The target is a GCN5-related N-acetyltransferase from Micrococcales.

Target sequence: MTRAPRPQVVVRPAVHPDAEAIAAVHHGSWVETYSDLLPGSHWETDTLERRTERWRRGLESGVPATVVEADGRVVGLALAGDAITVGPHAPVRERHLFMLYVLASHHGTGVGQALLDAVVPPGAPAQLWVAEVNPRARRFYERNGFVADGARHVDEGSGIAEVRLVR

Starting minibinder: LDPHASAPEALRQARELAAELEREYPNPLDLFDAFRDELRGIKGRLSPTVLAQAYRVQRELFFRANLRAG

Structure prediction before any mutation:
Amino acid sequence: MTRAPRPQVVVRPAVHPDAEAIAAVHHGSWVETYSDLLPGSHWETDTLERRTERWRRGLESGVPATVVEADGRVVGLALAGDAITVGPHAPVRERHLFMLYVLASHHGTGVGQALLDAVVPPGAPAQLWVAEVNPRARRFYERNGFVADGARHVDEGSGIAEVRLVR
Amino acid sequence: LDPHASAPEALRQARELAAELEREYPNPLDLFDAFRDELRGIKGRLSPTVLAQAYRVQRELFFRANLRAG
Repeated sequence: MTRAPRPQVVVRPAVHPDAEAIAAVHHGSWVETYSDLLPGSHWETDTLERRTERWRRGLESGVPATVVEADGRVVGLALAGDAITVGPHAPVRERHLFMLYVLASHHGTGVGQALLDAVVPPGAPAQLWVAEVNPRARRFYERNGFVADGARHVDEGSGIAEVRLVR
Repeated sequence: LDPHASAPEALRQARELAAELEREYPNPLDLFDAFRDELRGIKGRLSPTVLAQAYRVQRELFFRANLRAG
């Protein structure tokens, strides 16, 4: 029985040239995760090109995104920072995980865990909002000690219902 | 935006611009895009101080638009 070599996994801060790769992960993950929750017409305006421009401007302005590479290719992204109010829900933690996305090809390989630990270290308190109907993401966060606190909000931009998880 | 404002005044003006745009673009992604477009049109005329404050507000709008963790 032979063992396959483990892919080389690198977690690092994003740099401006990463914008296109980050946008591809972000847009692709949204298509995979939310297409059943969004009207088909959503994608007529939420294009890869628009997400790429948003990421270029975000990185230019100093957004502190983190990426994970596997075998030299960006396969995931995360963004965390100071917590914000969401709808009527004031923060319950100081740290907020705003996004964590990994290409489907790399789910279950440890890269999502490496990203989470980089932006919200083990044992660090944090809050996040996740789509109510995203069982893969919810199981991942629950395995990492996050627990729903009962807060629920419908995102005005997308119409997607979200629930807050806290650690 | 006054291209030569002090940092506190530039921050106030940039936030005022964002608030004005939010009345027309209540969707957070559209708001970010609108603010970016306004800034793109004028940033070459802004002092470095004013530009830094405009970018600070652009980052704030980016965070507001990206509230979902997967």

Every structure and outcome here was computed by a prediction model, not measured in an assay.

The first variant paired D33A with F63V. On the binder's second helix, D33 had formed salt bridges with target R50 and R54; on its third, F63 had rested against target P64, L79 and F98. The variant showed a predicted loss in affinity. A33 made no lasting contact and V63 reached only F98, so either mutation could have been responsible.

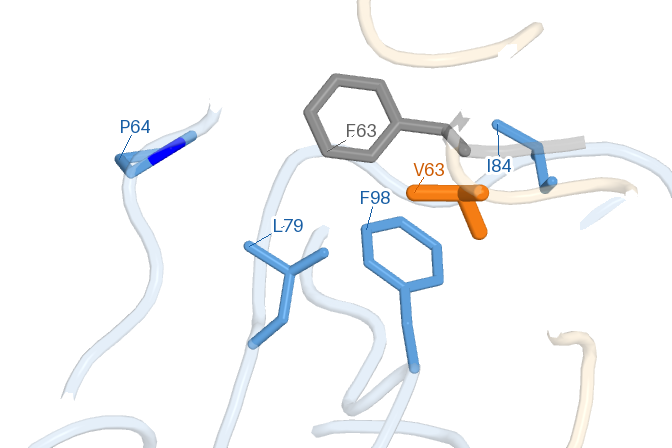
F63V near target P64, L79, I84 and F98, with the old side chain gray, the new one orange and target residues blue. Each close-up shows one of several predicted models, with close polar atoms joined by dashes; some don't hold up in repeat predictions, and the text doesn't count them.

R40D reversed a second-helix charge that had paired with target E53. Relative to the starting design, it strengthened the modelled association and became the template, the base for subsequent mutations. D40 bridged to target R57, suggesting that an acid suited this arginine-rich target helix.

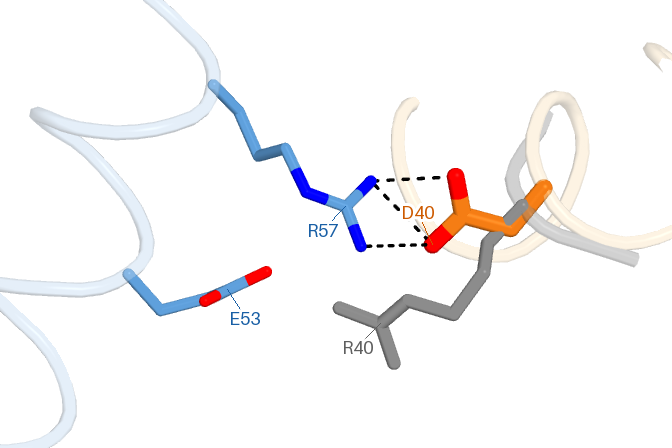
R40D beside target E53 and R57.

N27I, L29R and L67N changed residues that had grazed target G157, leaned on R54 and touched F98, respectively. The binder was predicted to hold less tightly. In its tail, N67 kept F98 and hydrogen-bonded to target H96, but I27 and R29 had no stable partners. Repulsion between R29 and the target's arginines may have contributed.

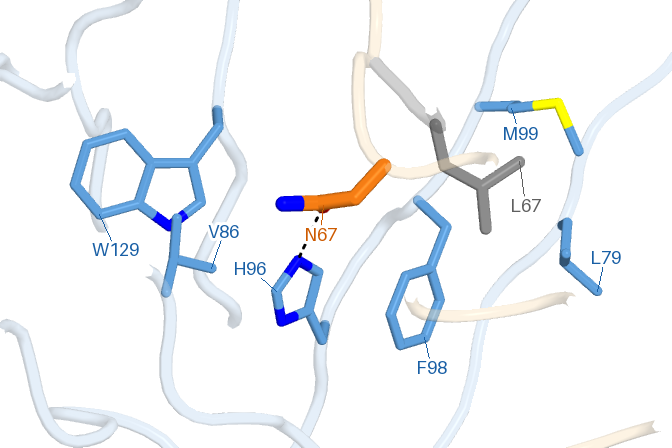
L67N among target H96, F98, M99 and W129.

Y55H, R59L and N66H came next. Y55 had touched target S61, R59 had lain along S61 to V63 and hydrogen-bonded to the S61 backbone, and N66 had lacked a steady partner. The prediction flagged a large affinity loss. The binder could not be placed reliably, perhaps because two third-helix contacts were disturbed together.

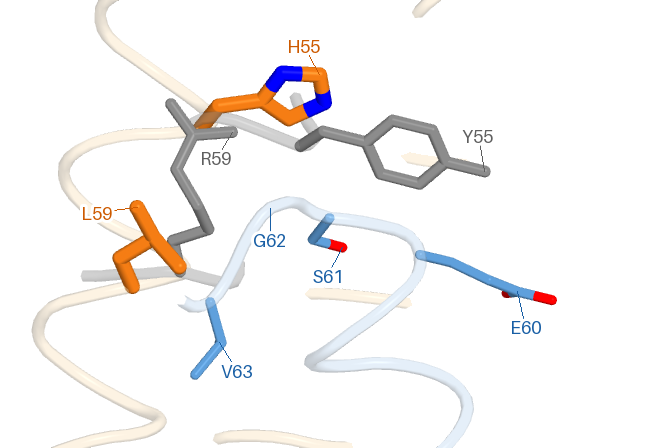
R59L and Y55H by target E60, S61, G62 and V63.

G70S altered the binder's last residue, whose backbone had hydrogen-bonded to target Y34, N134 and A131. Computed affinity was about the same, and the template kept glycine. S70 retained only the Y34 bond, so the contacts did not explain the tolerance.

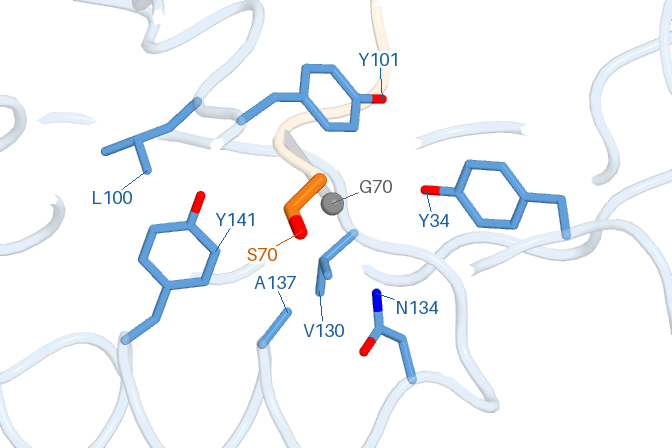
G70S near target Y34, N134 and Y141.

N27D put an acid at a binder loop position that had only brushed target G157. It did not appreciably alter the modelled association and was set aside. D27 brushed the same residue, probably too lightly to matter.

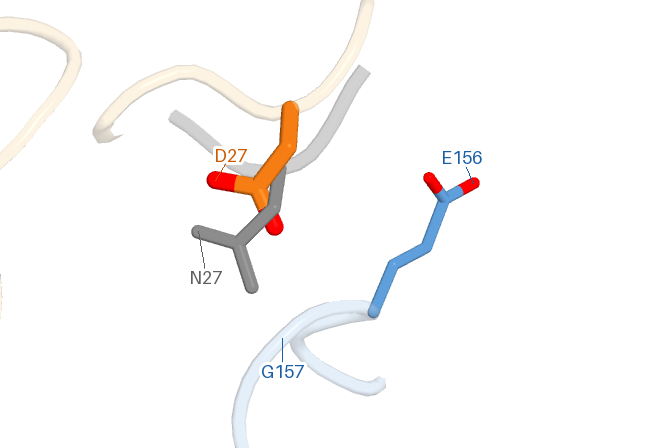
N27D beside target E156 and G157.

F32E and K43A replaced a second-helix ring lying against target R54 and R57, and a lysine paired with target E60 near R57. The binder was expected to bind far less tightly. No dependable arrangement emerged. Losing the ring's packing or the lysine's salt bridge could have outweighed any attraction from the added acid.

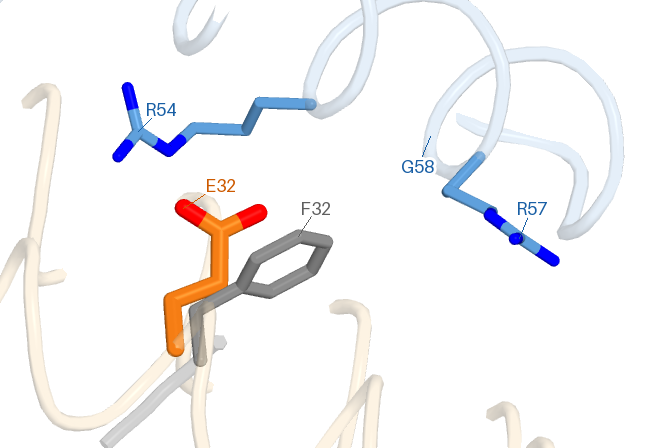
F32E by target R54, R57 and G58.

N66L changed a tail residue that had no persistent contact in the template. The calculation indicated an affinity loss. L66 reached target H26, but binder A69 lost target L97 and binder G70 lost its bond to A131, suggesting that the leucine shifted the tail.

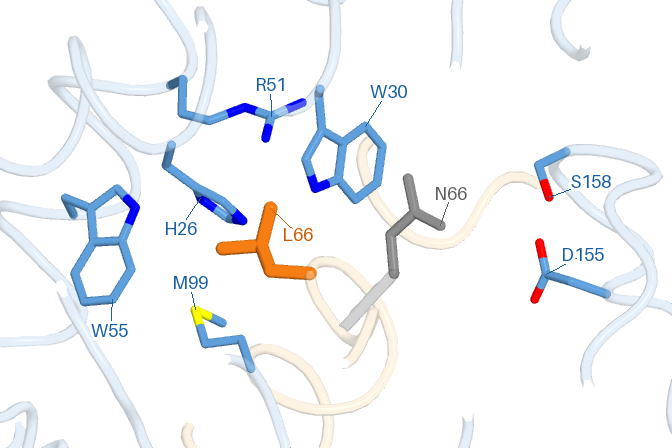
N66L near target H26, W30, W55 and M99.

D40K and F62I replaced the acid bridging to target R57 and a third-helix ring nestled among target R54, W55, G58, V63 and L79. Predicted affinity fell sharply, and the binder's placement became uncertain. Charge repulsion and a poorly filled hydrophobic patch were both plausible causes.

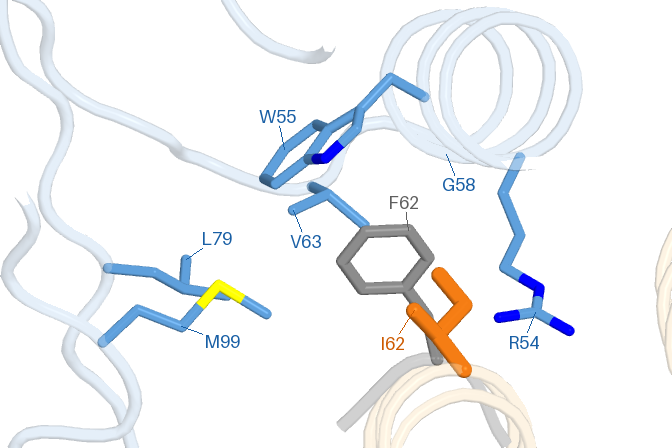
F62I among target W55, G58, V63 and L79.

Q58E came with L67A. Q58 had touched target S61 and hydrogen-bonded to the R57 backbone, while L67 had leaned on target F98. The pair strengthened the predicted association and entered the template. E58 formed a salt bridge with R57, and A67 skimmed target I84, H96, F98 and W129. Either the charge pair or a less crowded tail might have helped.

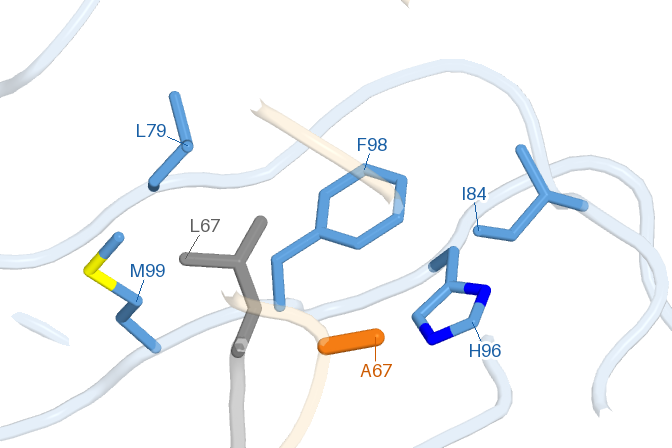
L67A near target I84, H96 and F98.

R36Q neutralized a second-helix arginine that had lain against target R57. It left the binder holding less tightly in the model. Q36 still touched R57, but binder D33 lost its bridge to target R50, so the cost may have been indirect.

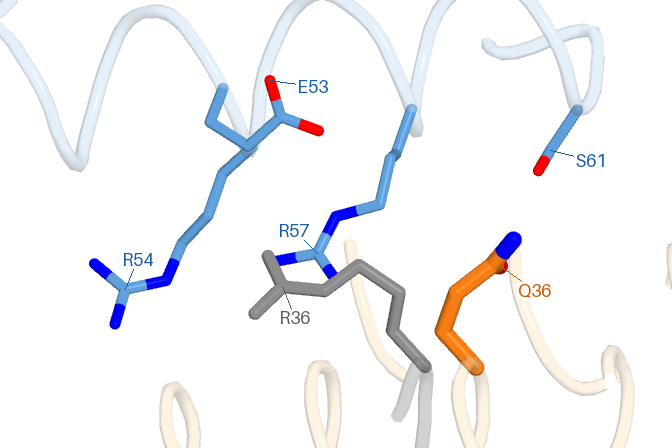
R36Q beside target E53, R54 and R57.

R36S put a smaller residue at that same contact with target R57. This registered as a predicted affinity gain and was carried forward. S36 still met R57, while binder D37 and K43 gained salt bridges to target R57 and E60, respectively. Since glutamine had also removed the charge, serine's size probably mattered, perhaps by making room for D37 to pair with R57.

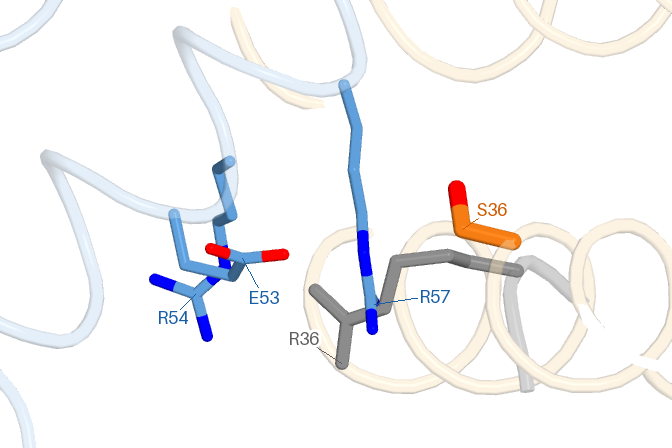
R36S beside target E53, R54 and R57.

F32Y, F62Y and F63W enlarged three rings. F32 had contacted target R54 and R57, F62 the patch around W55, and F63 both L79 and F98. The variant showed a large loss in computed affinity. Y32 lost R57 and bonded to the target G58 backbone, Y62 lost G58, and W63 added target P64. Most contacts survived, leaving the size of the drop unexplained.

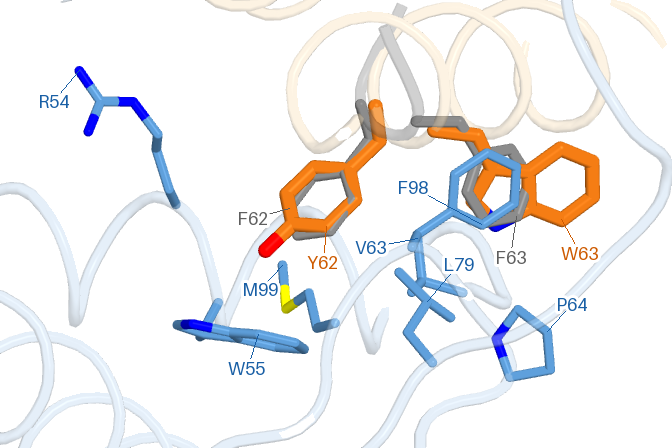
F62Y and F63W among target W55, V63, P64, L79 and F98.

N27D was tried again on the updated template, where N27 still grazed target G157. The predicted association was essentially unaltered, and asparagine stayed. D27 again made only a glancing contact, as would fit a position at the interface's edge.

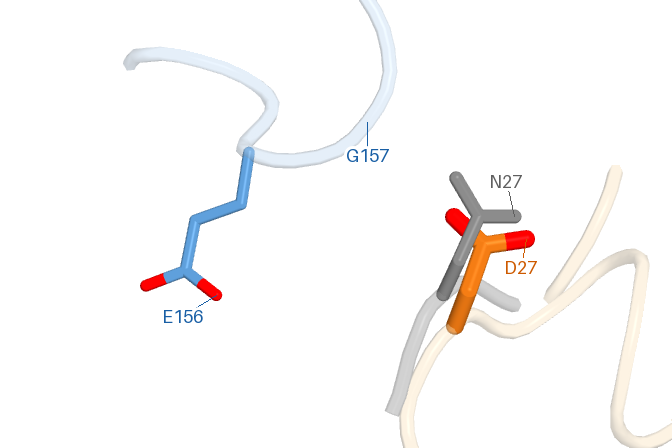
N27D next to target E156 and G157.

R64I swapped a third-helix arginine that had just reached target I84. The binder was expected to hold about as tightly, and the mutation was not kept. I64 also only skimmed I84, apparently burying too little surface to help.

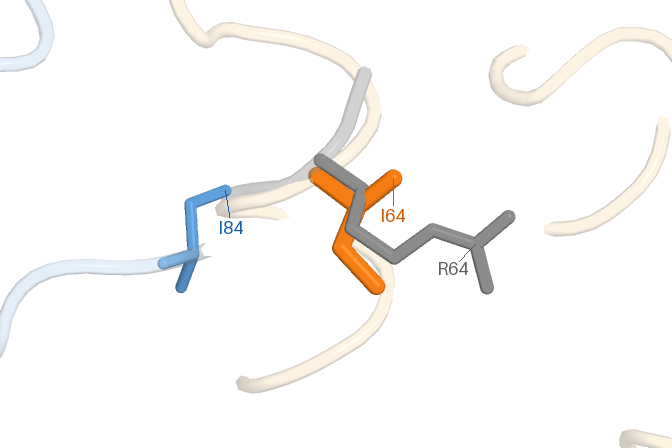
R64I beside target I84.

G41A, Y55R and A69S were combined. G41 had lacked a partner, Y55 had contacted target E60 and S61, and A69 had sat against target L97 and M99 with backbone bonds to F98, W129 and Y141. The prediction signalled little change in affinity, so the template stood. A41 stayed unengaged, R55 bridged to E60, and S69 still bonded to all three partners. Similar contacts may have stood in for the old ones.

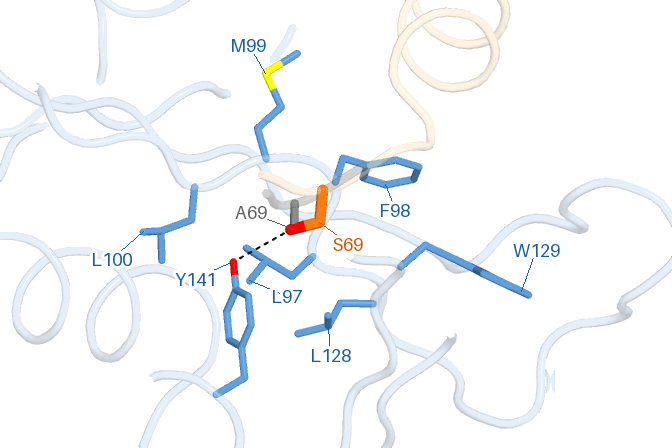
A69S among target F98, L128, W129 and Y141.

L29Y enlarged a second-helix residue resting on target R54. Computed affinity was about level, and leucine remained. Y29 kept R54 and added target G157, a contact that seemingly offered little.

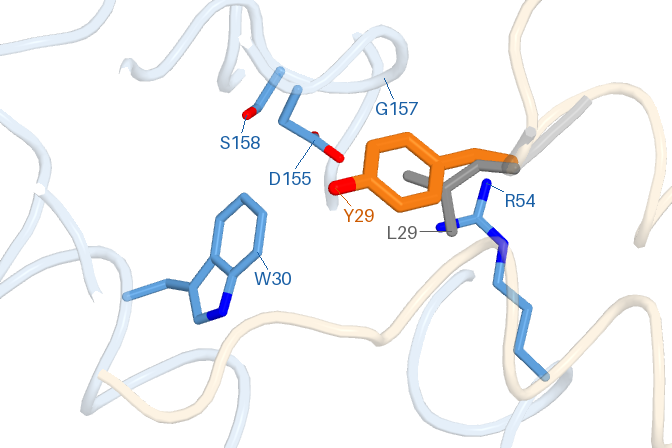
L29Y near target R54, D155 and G157.

E58Q, F63R and R68F were made together. By then E58 touched only target S61, while F63 met L79 and F98. R68 had lain among target W30, Y34, V130, A131 and I160, forming salt bridges with D155 and E162. Relative to the template, the trio strengthened the modelled association and was adopted. Q58 kept S61 and R63 kept F98. F68 gave up the salt bridges but preserved the packing and its backbone bonds to target F98 and Y101. A phenyl ring may have suited this partly aromatic pocket without the cost of burying a charge, though no variant isolated that mutation.

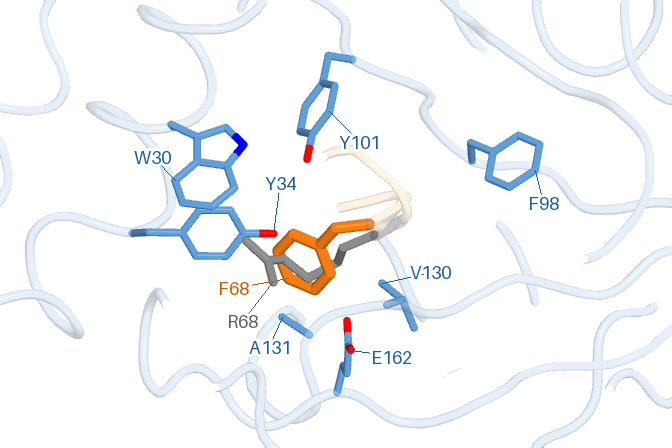
R68F among target W30, Y34, V130, A131 and E162.

That variant was the best overall, with predicted binding far stronger than the start's. It carried R36S, R40D, F63R, L67A and R68F, with position 58 back to glutamine.

Final sequence: LDPHASAPEALRQARELAAELEREYPNPLDLFDAFSDELDGIKGRLSPTVLAQAYRVQRELFRRANAFAG

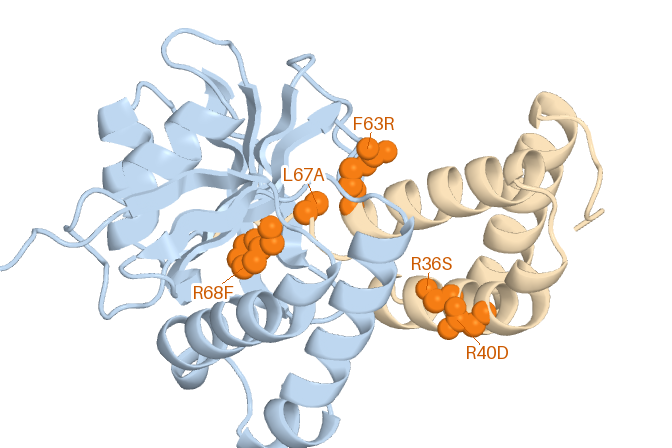
The final complex, with the target pale blue, the binder pale orange and side chains that differ from the start as orange spheres.

Along the target helix bearing R50, R54 and R57, the predictions favor acids at binder positions 33, 37 and 40, phenylalanine at 32, and a small serine at 36. R40D and R36S have the clearest support, since each helped on its own. Nearby, binder K43 and Y55 supply polar partners for target E60, and R59 bonds to the target S61 backbone.

The target's hydrophobic patch around W55, V63 and L79 appears to prefer phenylalanine at binder position 62, while 63 need not be aromatic. The favored tail has alanine at 67, phenylalanine at 68 and small residues at 69 and 70, with its backbone bonded to target F98, W129 and A131. Binder positions 27 and 64 seem to contribute little.

The predictions argue against glutamine at 36 and leucine at 66. With less certainty, because the mutations came in groups, they also discourage positive charges at 29 and 40, bulkier rings at 32, 62 and 63, and giving up D33, K43 or R59.